Designing a nanobody against a Pam3 plug gp18 domain-containing protein

The target was the cyanophage baseplate Pam3 plug gp18 domain-containing protein from an unclassified Pseudomonas, or possibly one domain of it: MTTKTLSLPSSYSYFTFQSSLGSNAYTFSFRWLTRFSYYVVSLYDSSGTPVFQGRGLHPGMDLLSGLQLGLGRLYLVGEPATVANLGMTNVLTWEY

The starting binder was a 112-residue nanobody: EVQLVESGGGLVQAGGSLRLSCVASGITISDRAMAWYRQPPGNERDWVATIVDSKTYYADSVKGRFTVSRDNAKNTLYLQMNSLEPEDTATYYCWDYGRRIWGQGTLVTVSS

Predicted starting complex, target first:
Amino acid sequence: MTTKTLSLPSSYSYFTFQSSLGSNAYTFSFRWLTRFSYYVVSLYDSSGTPVFQGRGLHPGMDLLSGLQLGLGRLYLVGEPATVANLGMTNVLTWEY
Amino acid sequence: EVQLVESGGGLVQAGGSLRLSCVASGITISDRAMAWYRQPPGNERDWVATIVDSKTYYADSVKGRFTVSRDNAKNTLYLQMNSLEPEDTATYYCWDYGRRIWGQGTLVTVSS
């Protein structure tokens, strides 16, 4: 079992970036839902096809759950995310 | 069966130090994302510190006073707590993010 971390920016209510999970590149999209006080995450493959859309970002909750992609688990560790603390007191973790 | 067992809590004077231990069984803790949480009396559990990929993260209220570490040979997660304040009084819990399991907790009481 291997654990890697992905850096996230703070102070943005919405942002995207590209990163690899294994040998494949993906586009990550993060959006803060002010009414509900958490981020949702969407993931797109290199073709722009959604892998998943609008999954909640909560500590210990696997964003890849149920998709059977063989990529392991992807989840936040640390403090529950806010716009101010994202990537500072928490980190996105990929376990494969 | 996976279990986490905390120990090392007790009564300590303000300004004192304690080291908490969390012994894991049924899993190997190396390379795992793990954390300490605390639950003050009558309150919700609050995040304290996390260790992942040899990096450590701390709540602002404990930064500079608390240190999380692990000893892979002993399969044990530690929390070194220095300069303790009465506001640190809580039951401290060990947490494994991957399995989403808690330990049973160890009580720390800091008297003024």

The site combined target strands carrying T3, T5, R73, Y75, V77, V91 and E95 with loops carrying M1, P59 to M61, G78 to P80 and T89. The binder approached it with all three CDR loops and framework residue W47. Numbering runs sequentially along each chain and follows no antibody scheme. Nothing was assayed, and all structures and effects on binding were predicted by a model. Each mutant was built on, and compared with, the best design up to that point, called the template.

The first mutant was R32W+A33V+R100M. In CDR1, R32 had rested against target M1, near the like charge of target R73, and A33 had grazed target Y75 and V77. In CDR3, R100 had hydrogen-bonded to the target's G60 backbone. Introduced into the template, the changes produced a large loss in predicted binding. The model could not place the mutant reliably, so added CDR1 bulk and the loss of R100's donor groups both remained suspects.

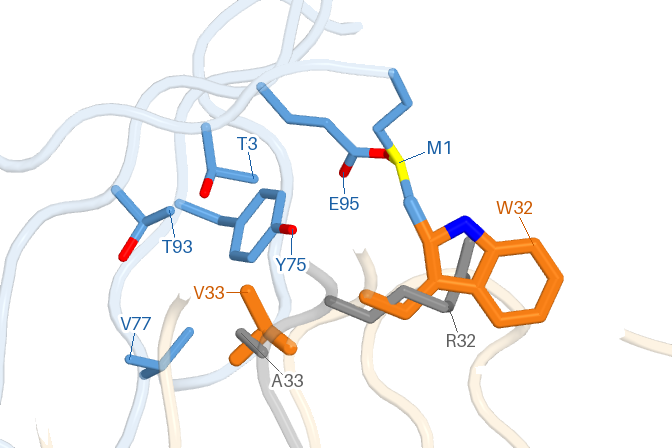
A33V and R32W near target M1, Y75 and V77, with old side chains gray, new ones orange and target residues blue. These views use one predicted model apiece and draw its polar contacts as dashes; a bond that most other predictions lack is treated as absent in the text.

Next came M34L+G98R. M34 had no stable contact, while G98, in CDR3, had hydrogen-bonded through its backbone to target R73. The binder was now predicted to bind more readily, and this became the template. R98 lay against target M1 and R73 and formed a salt bridge with target E95, although R32 lost M1 and R100 lost its hydrogen bond. The bridge probably outweighed repulsion from R73, but L34, still out of contact, may have contributed indirectly.

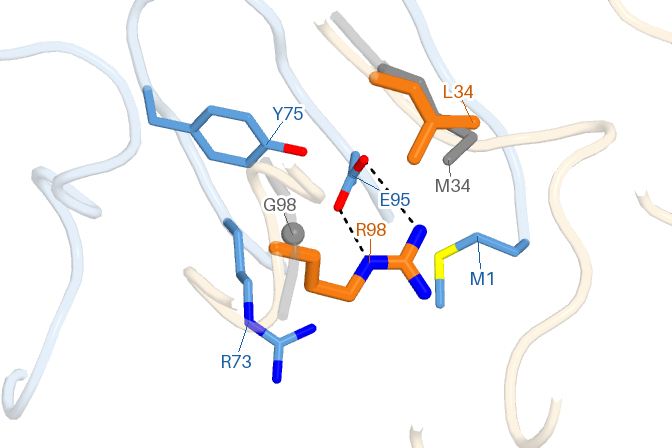
G98R and M34L, with target M1, R73, Y75 and E95.

Y57L replaced a CDR2 tyrosine that had leaned on target T89 and V91. Its predicted affinity exceeded the template's, and it was kept. L57 met target N90 instead, R100 regained its bond to target G60, and K55 traded a hydrogen bond to target T5 for simple contact. A smaller aliphatic side chain may have let the binder seat itself better.

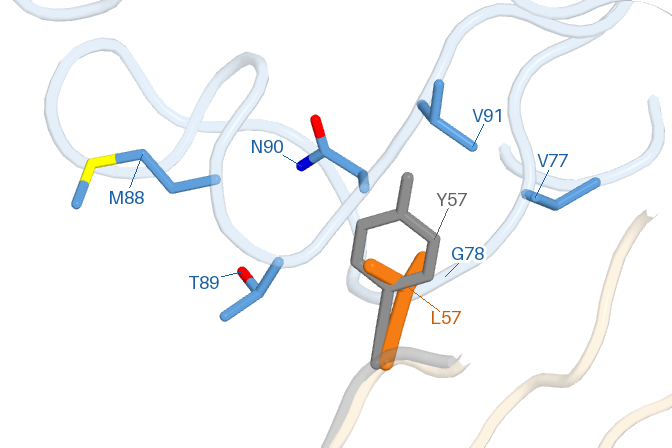
Y57L beside target T89, N90 and V91.

Y97M+R100M altered two CDR3 residues. Y97 had covered target Y75 and V77 and hydrogen-bonded to the target's G78 backbone, and R100 had bonded to target G60. I'd call the pair a heavy loser for predicted binding. No trustworthy complex emerged. Methionine offers neither an aromatic ring nor a side-chain hydrogen-bond donor, so two anchors may have gone at once.

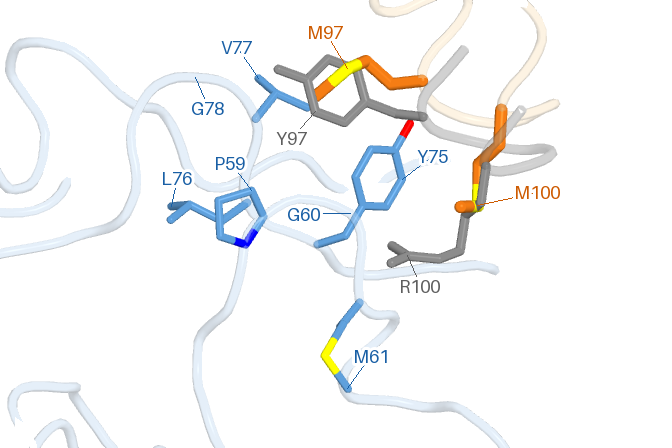
Y97M and R100M near target G60, Y75, V77 and G78.

In A33P+T56E+L57M, the old alanine had only brushed target Y75 and V77, T56 had no lasting contact, and L57 had touched target N90. The modelled interaction benefited, and all three changes entered the template. P33 sat against target Y75 and V77, M57 against target T89, and E56 stayed clear. W47 also reached target P80, while D31 lost its backbone bond to target T3. Proline plausibly filled a shallow hydrophobic patch and stiffened CDR1, though its share could not be separated from the others.

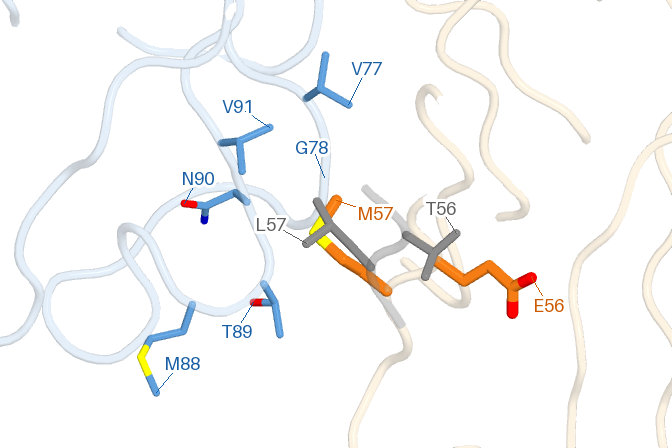
L57M and T56E, with target V77, T89, N90 and V91.

K55L+R99T changed a lysine that skimmed target V91 and an arginine with no persistent contact. In this variant the predicted interaction was roughly preserved, and the template stayed. The new residues were just as peripheral as the old, which suggested that neither positive charge mattered much.

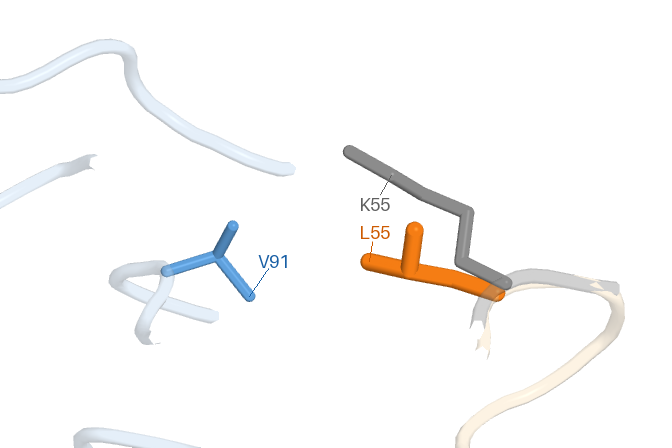
K55L beside target V91.

P33L+T50D replaced the proline on target Y75 and V77 and a CDR2 threonine against target G78. Introduced into the template, they produced a large loss in predicted binding. The mutant's position on the target was uncertain. Leucine may have been too large, or aspartate costly to bury against a surface with no positive partner close by.

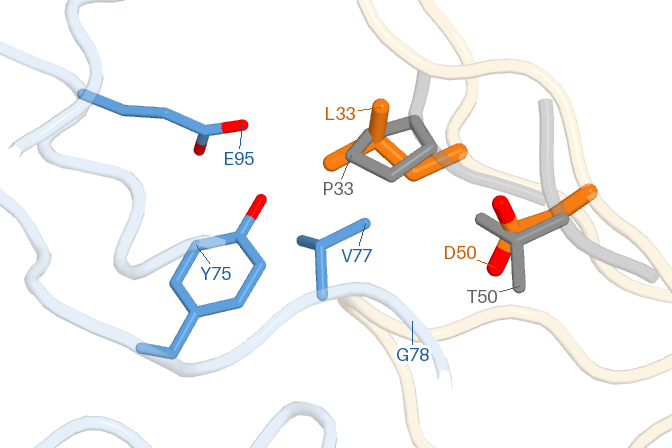
P33L and T50D laid onto the earlier design's pose, near target Y75, V77 and G78.

P33A+R98D removed the same proline, along with the arginine that lay on target R73 and paired with target E95. The binder was now predicted to bind far less readily. A33 touched target V77 but not Y75. D98 formed a salt bridge with target R73 but stood near the like charge of E95. Switching charge partners did not rescue the mutant, although the smaller residue at 33 could also explain the loss.

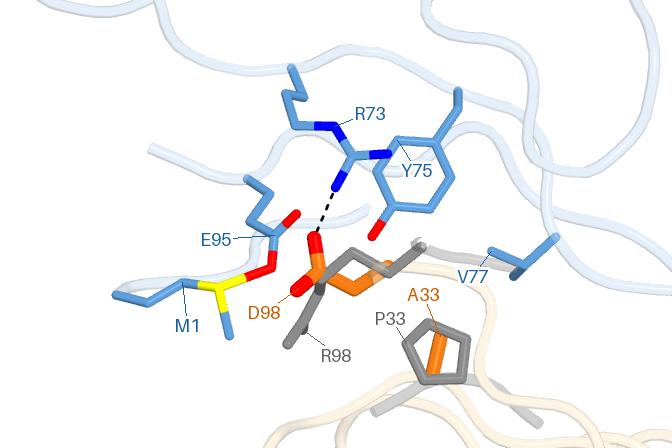
R98D and P33A, with target R73, Y75, V77 and E95.

I29V shortened a CDR1 residue that had not engaged the target. Its predicted affinity about equalled the template's, and it was not adopted. V29 also stayed out of contact, so the missing methyl group apparently mattered little.

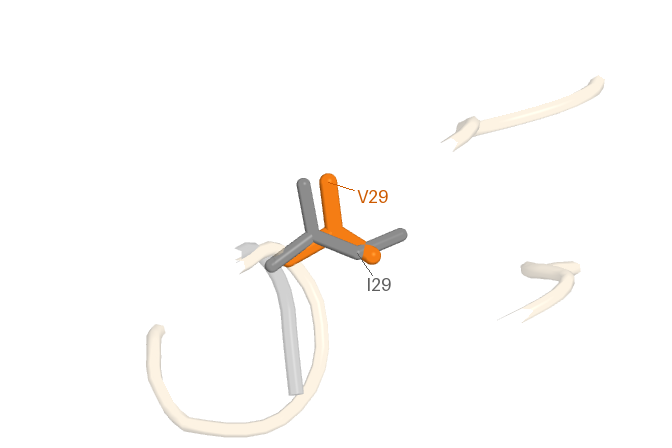
I29V, with no target residue close enough to be drawn.

M57L+R99Y exchanged the methionine on target T89 and the noncontacting R99. I'd call it a loser for predicted binding. L57 touched target T89 and N90 and Y99 made no stable contact, while W47 lost target P80 and R100 lost target G60. Leucine had earlier improved on tyrosine, so methionine may simply have fitted better still, or Y99 may have disturbed CDR3.

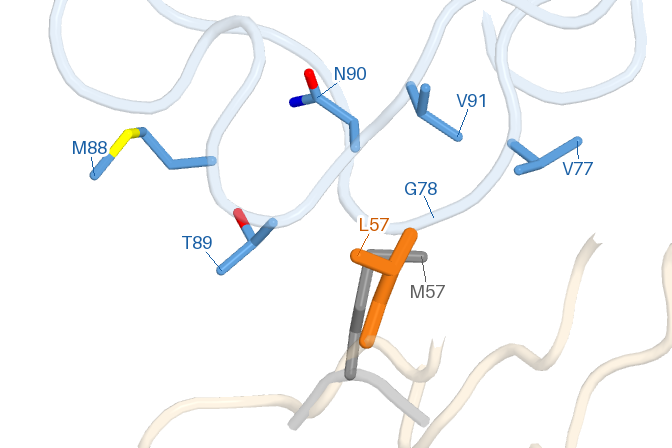
M57L beside target T89, N90 and V91.

P33Y+R98M+R100Y replaced the proline on target Y75 and V77, the arginine bridging to target E95, and R100, then resting on target G60 and M61. The modelled interaction suffered badly. Y33 hydrogen-bonded to target T3, M98 lay on target R73 and Y75, and Y100 bonded to the target's P59 and M61 backbone. However, the salt bridge was gone and Y97 had left target Y75. The new contacts seemed poor substitutes for those two.

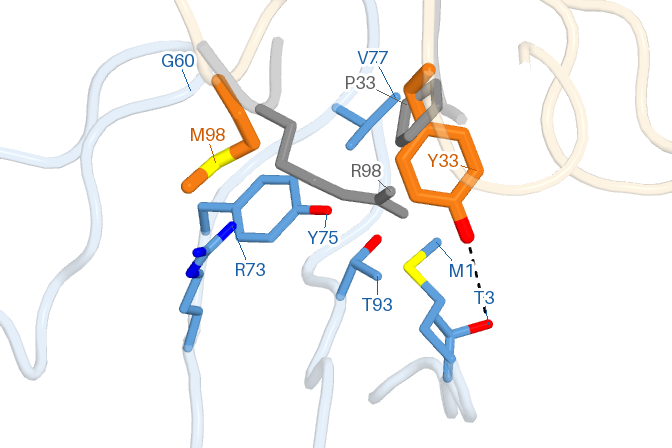
R98M and P33Y, with target T3, R73, Y75 and V77.

R98Y changed only the arginine that had touched target R73 and paired with target E95. In this variant the predicted interaction was greatly weakened. Y98 hydrogen-bonded to R73 and contacted both target residues, but Y97 again slipped off target Y75. The charge repulsion had gone too, so the loss suggested that the salt bridge and arginine's slim shape were worth more than that repulsion cost.

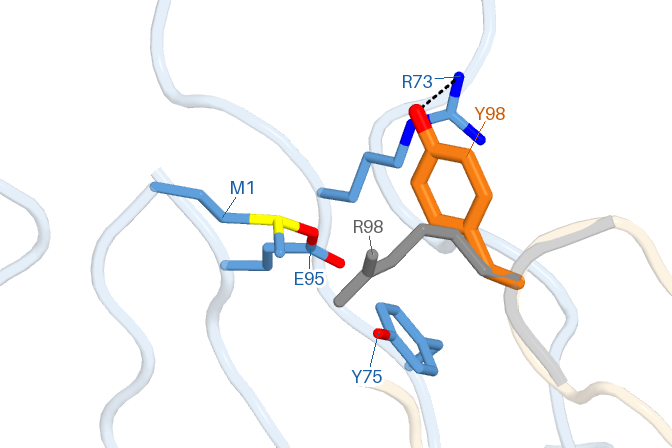
R98Y among target M1, R73, Y75 and E95.

V52L lengthened a CDR2 residue lying against target V77. Introduced into the template, it produced a gain in predicted binding and was carried forward. L52 had the same partner, and no other contact changed. The contacts did not explain the gain, though the extra carbon may have given a snugger hydrophobic fit.

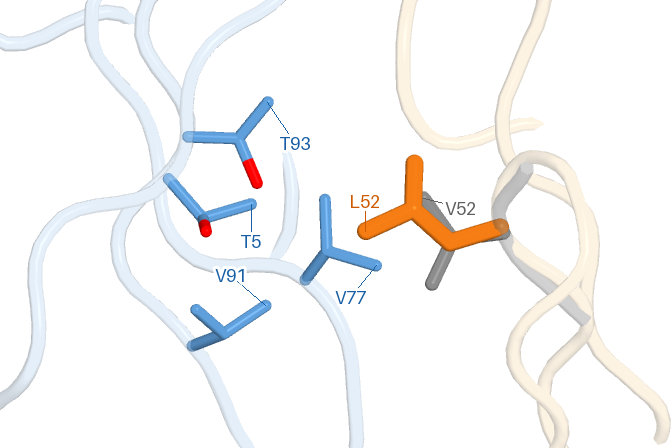
V52L near target T5, V77, V91 and T93.

P33V changed only the proline on target Y75 and V77. The binder was now predicted to bind much less readily. V33 kept target V77 but lost Y75, while L52 came off target V77 and W47 off target P80. Since valine is hydrophobic and similar in size, proline's ring shape or backbone restraint was probably what counted.

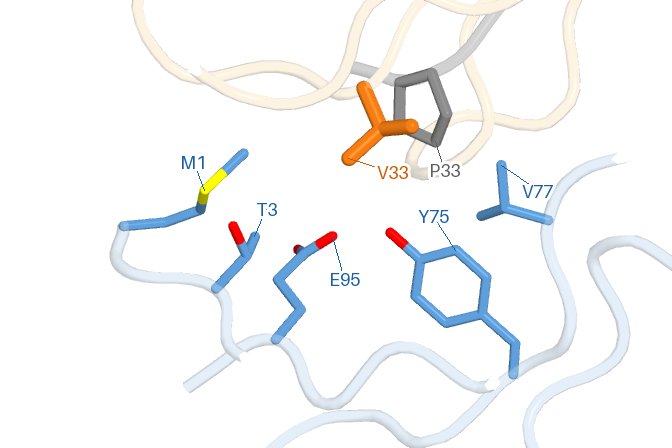
P33V beside target Y75 and V77.

In L52P+D53E+R100Q, L52 had lain on target V77, D53 had grazed target T3, and R100 had bonded to the target's P59 backbone while resting on G60 and M61. The predicted affinity trailed the template's. E53 gained a hydrogen bond to target T3 and Q100 kept the arginine's contacts, but P52 scarcely reached target V77 and R98 left target R73. Poorer cover of V77 was a likely cause, though it was not isolated.

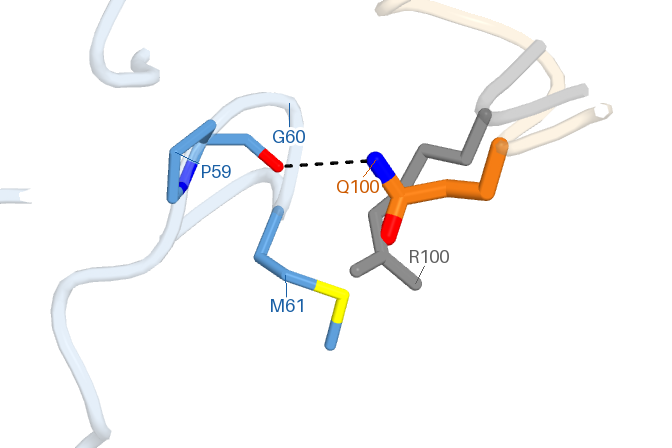
R100Q beside target P59, G60 and M61.

M57I+R98K replaced the methionine on target T89 and the arginine that touched target M1 and R73 and paired with E95. I'd call it a loser for predicted binding. I57 still met target T89. K98 kept the salt bridge and the like charge nearby, but no longer lay against target M1 or R73. Positive charge alone may have been insufficient, or the branched isoleucine may have fitted less well.

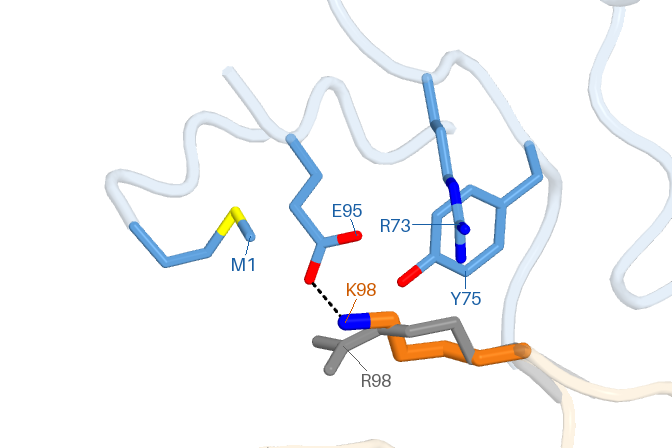
R98K among target M1, R73, Y75 and E95.

The best design overall was the V52L mutant, which carried A33P+M34L+V52L+T56E+Y57M+G98R relative to the start. Its predicted binding was far better than the starting nanobody's, and its interface was modelled with confidence: EVQLVESGGGLVQAGGSLRLSCVASGITISDRPLAWYRQPPGNERDWVATILDSKEMYADSVKGRFTVSRDNAKNTLYLQMNSLEPEDTATYYCWDYRRRIWGQGTLVTVSS

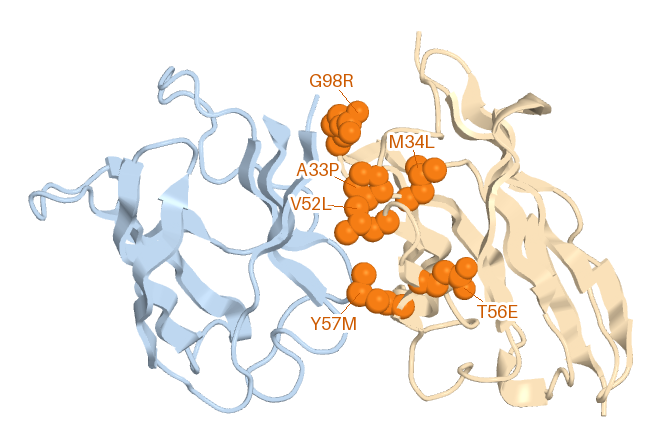
The whole final complex, with the target pale blue, the binder pale orange and side chains that differ from the start as orange spheres.

The predictions favored close, compact cover of target Y75 and V77, supplied by binder P33, L52 and Y97, with Y97 also hydrogen-bonding to the target's G78 backbone. They favored arginine at binder position 98, long enough to lie along target M1 and R73 while pairing with E95. Around this core, the preferred arrangement had a flexible aliphatic M57 on target T89, a small uncharged T50 on target G78, W47 across target G78 to P80 and T89, and a hydrogen-bond donor such as R100 at the target's P59 to M61 loop. Single changes supported the choices at 33, 52 and 98, and leucine over tyrosine at 57. W47 was never varied, and 50, 97 and 100 changed only in combinations. Binder positions 29, 55 and 99 looked more tolerant, at least of valine, leucine and threonine respectively. The predictions argued against branched or bulky residues at 33, a return to tyrosine at 57, and giving up the E95 salt bridge for extra hydrogen bonds.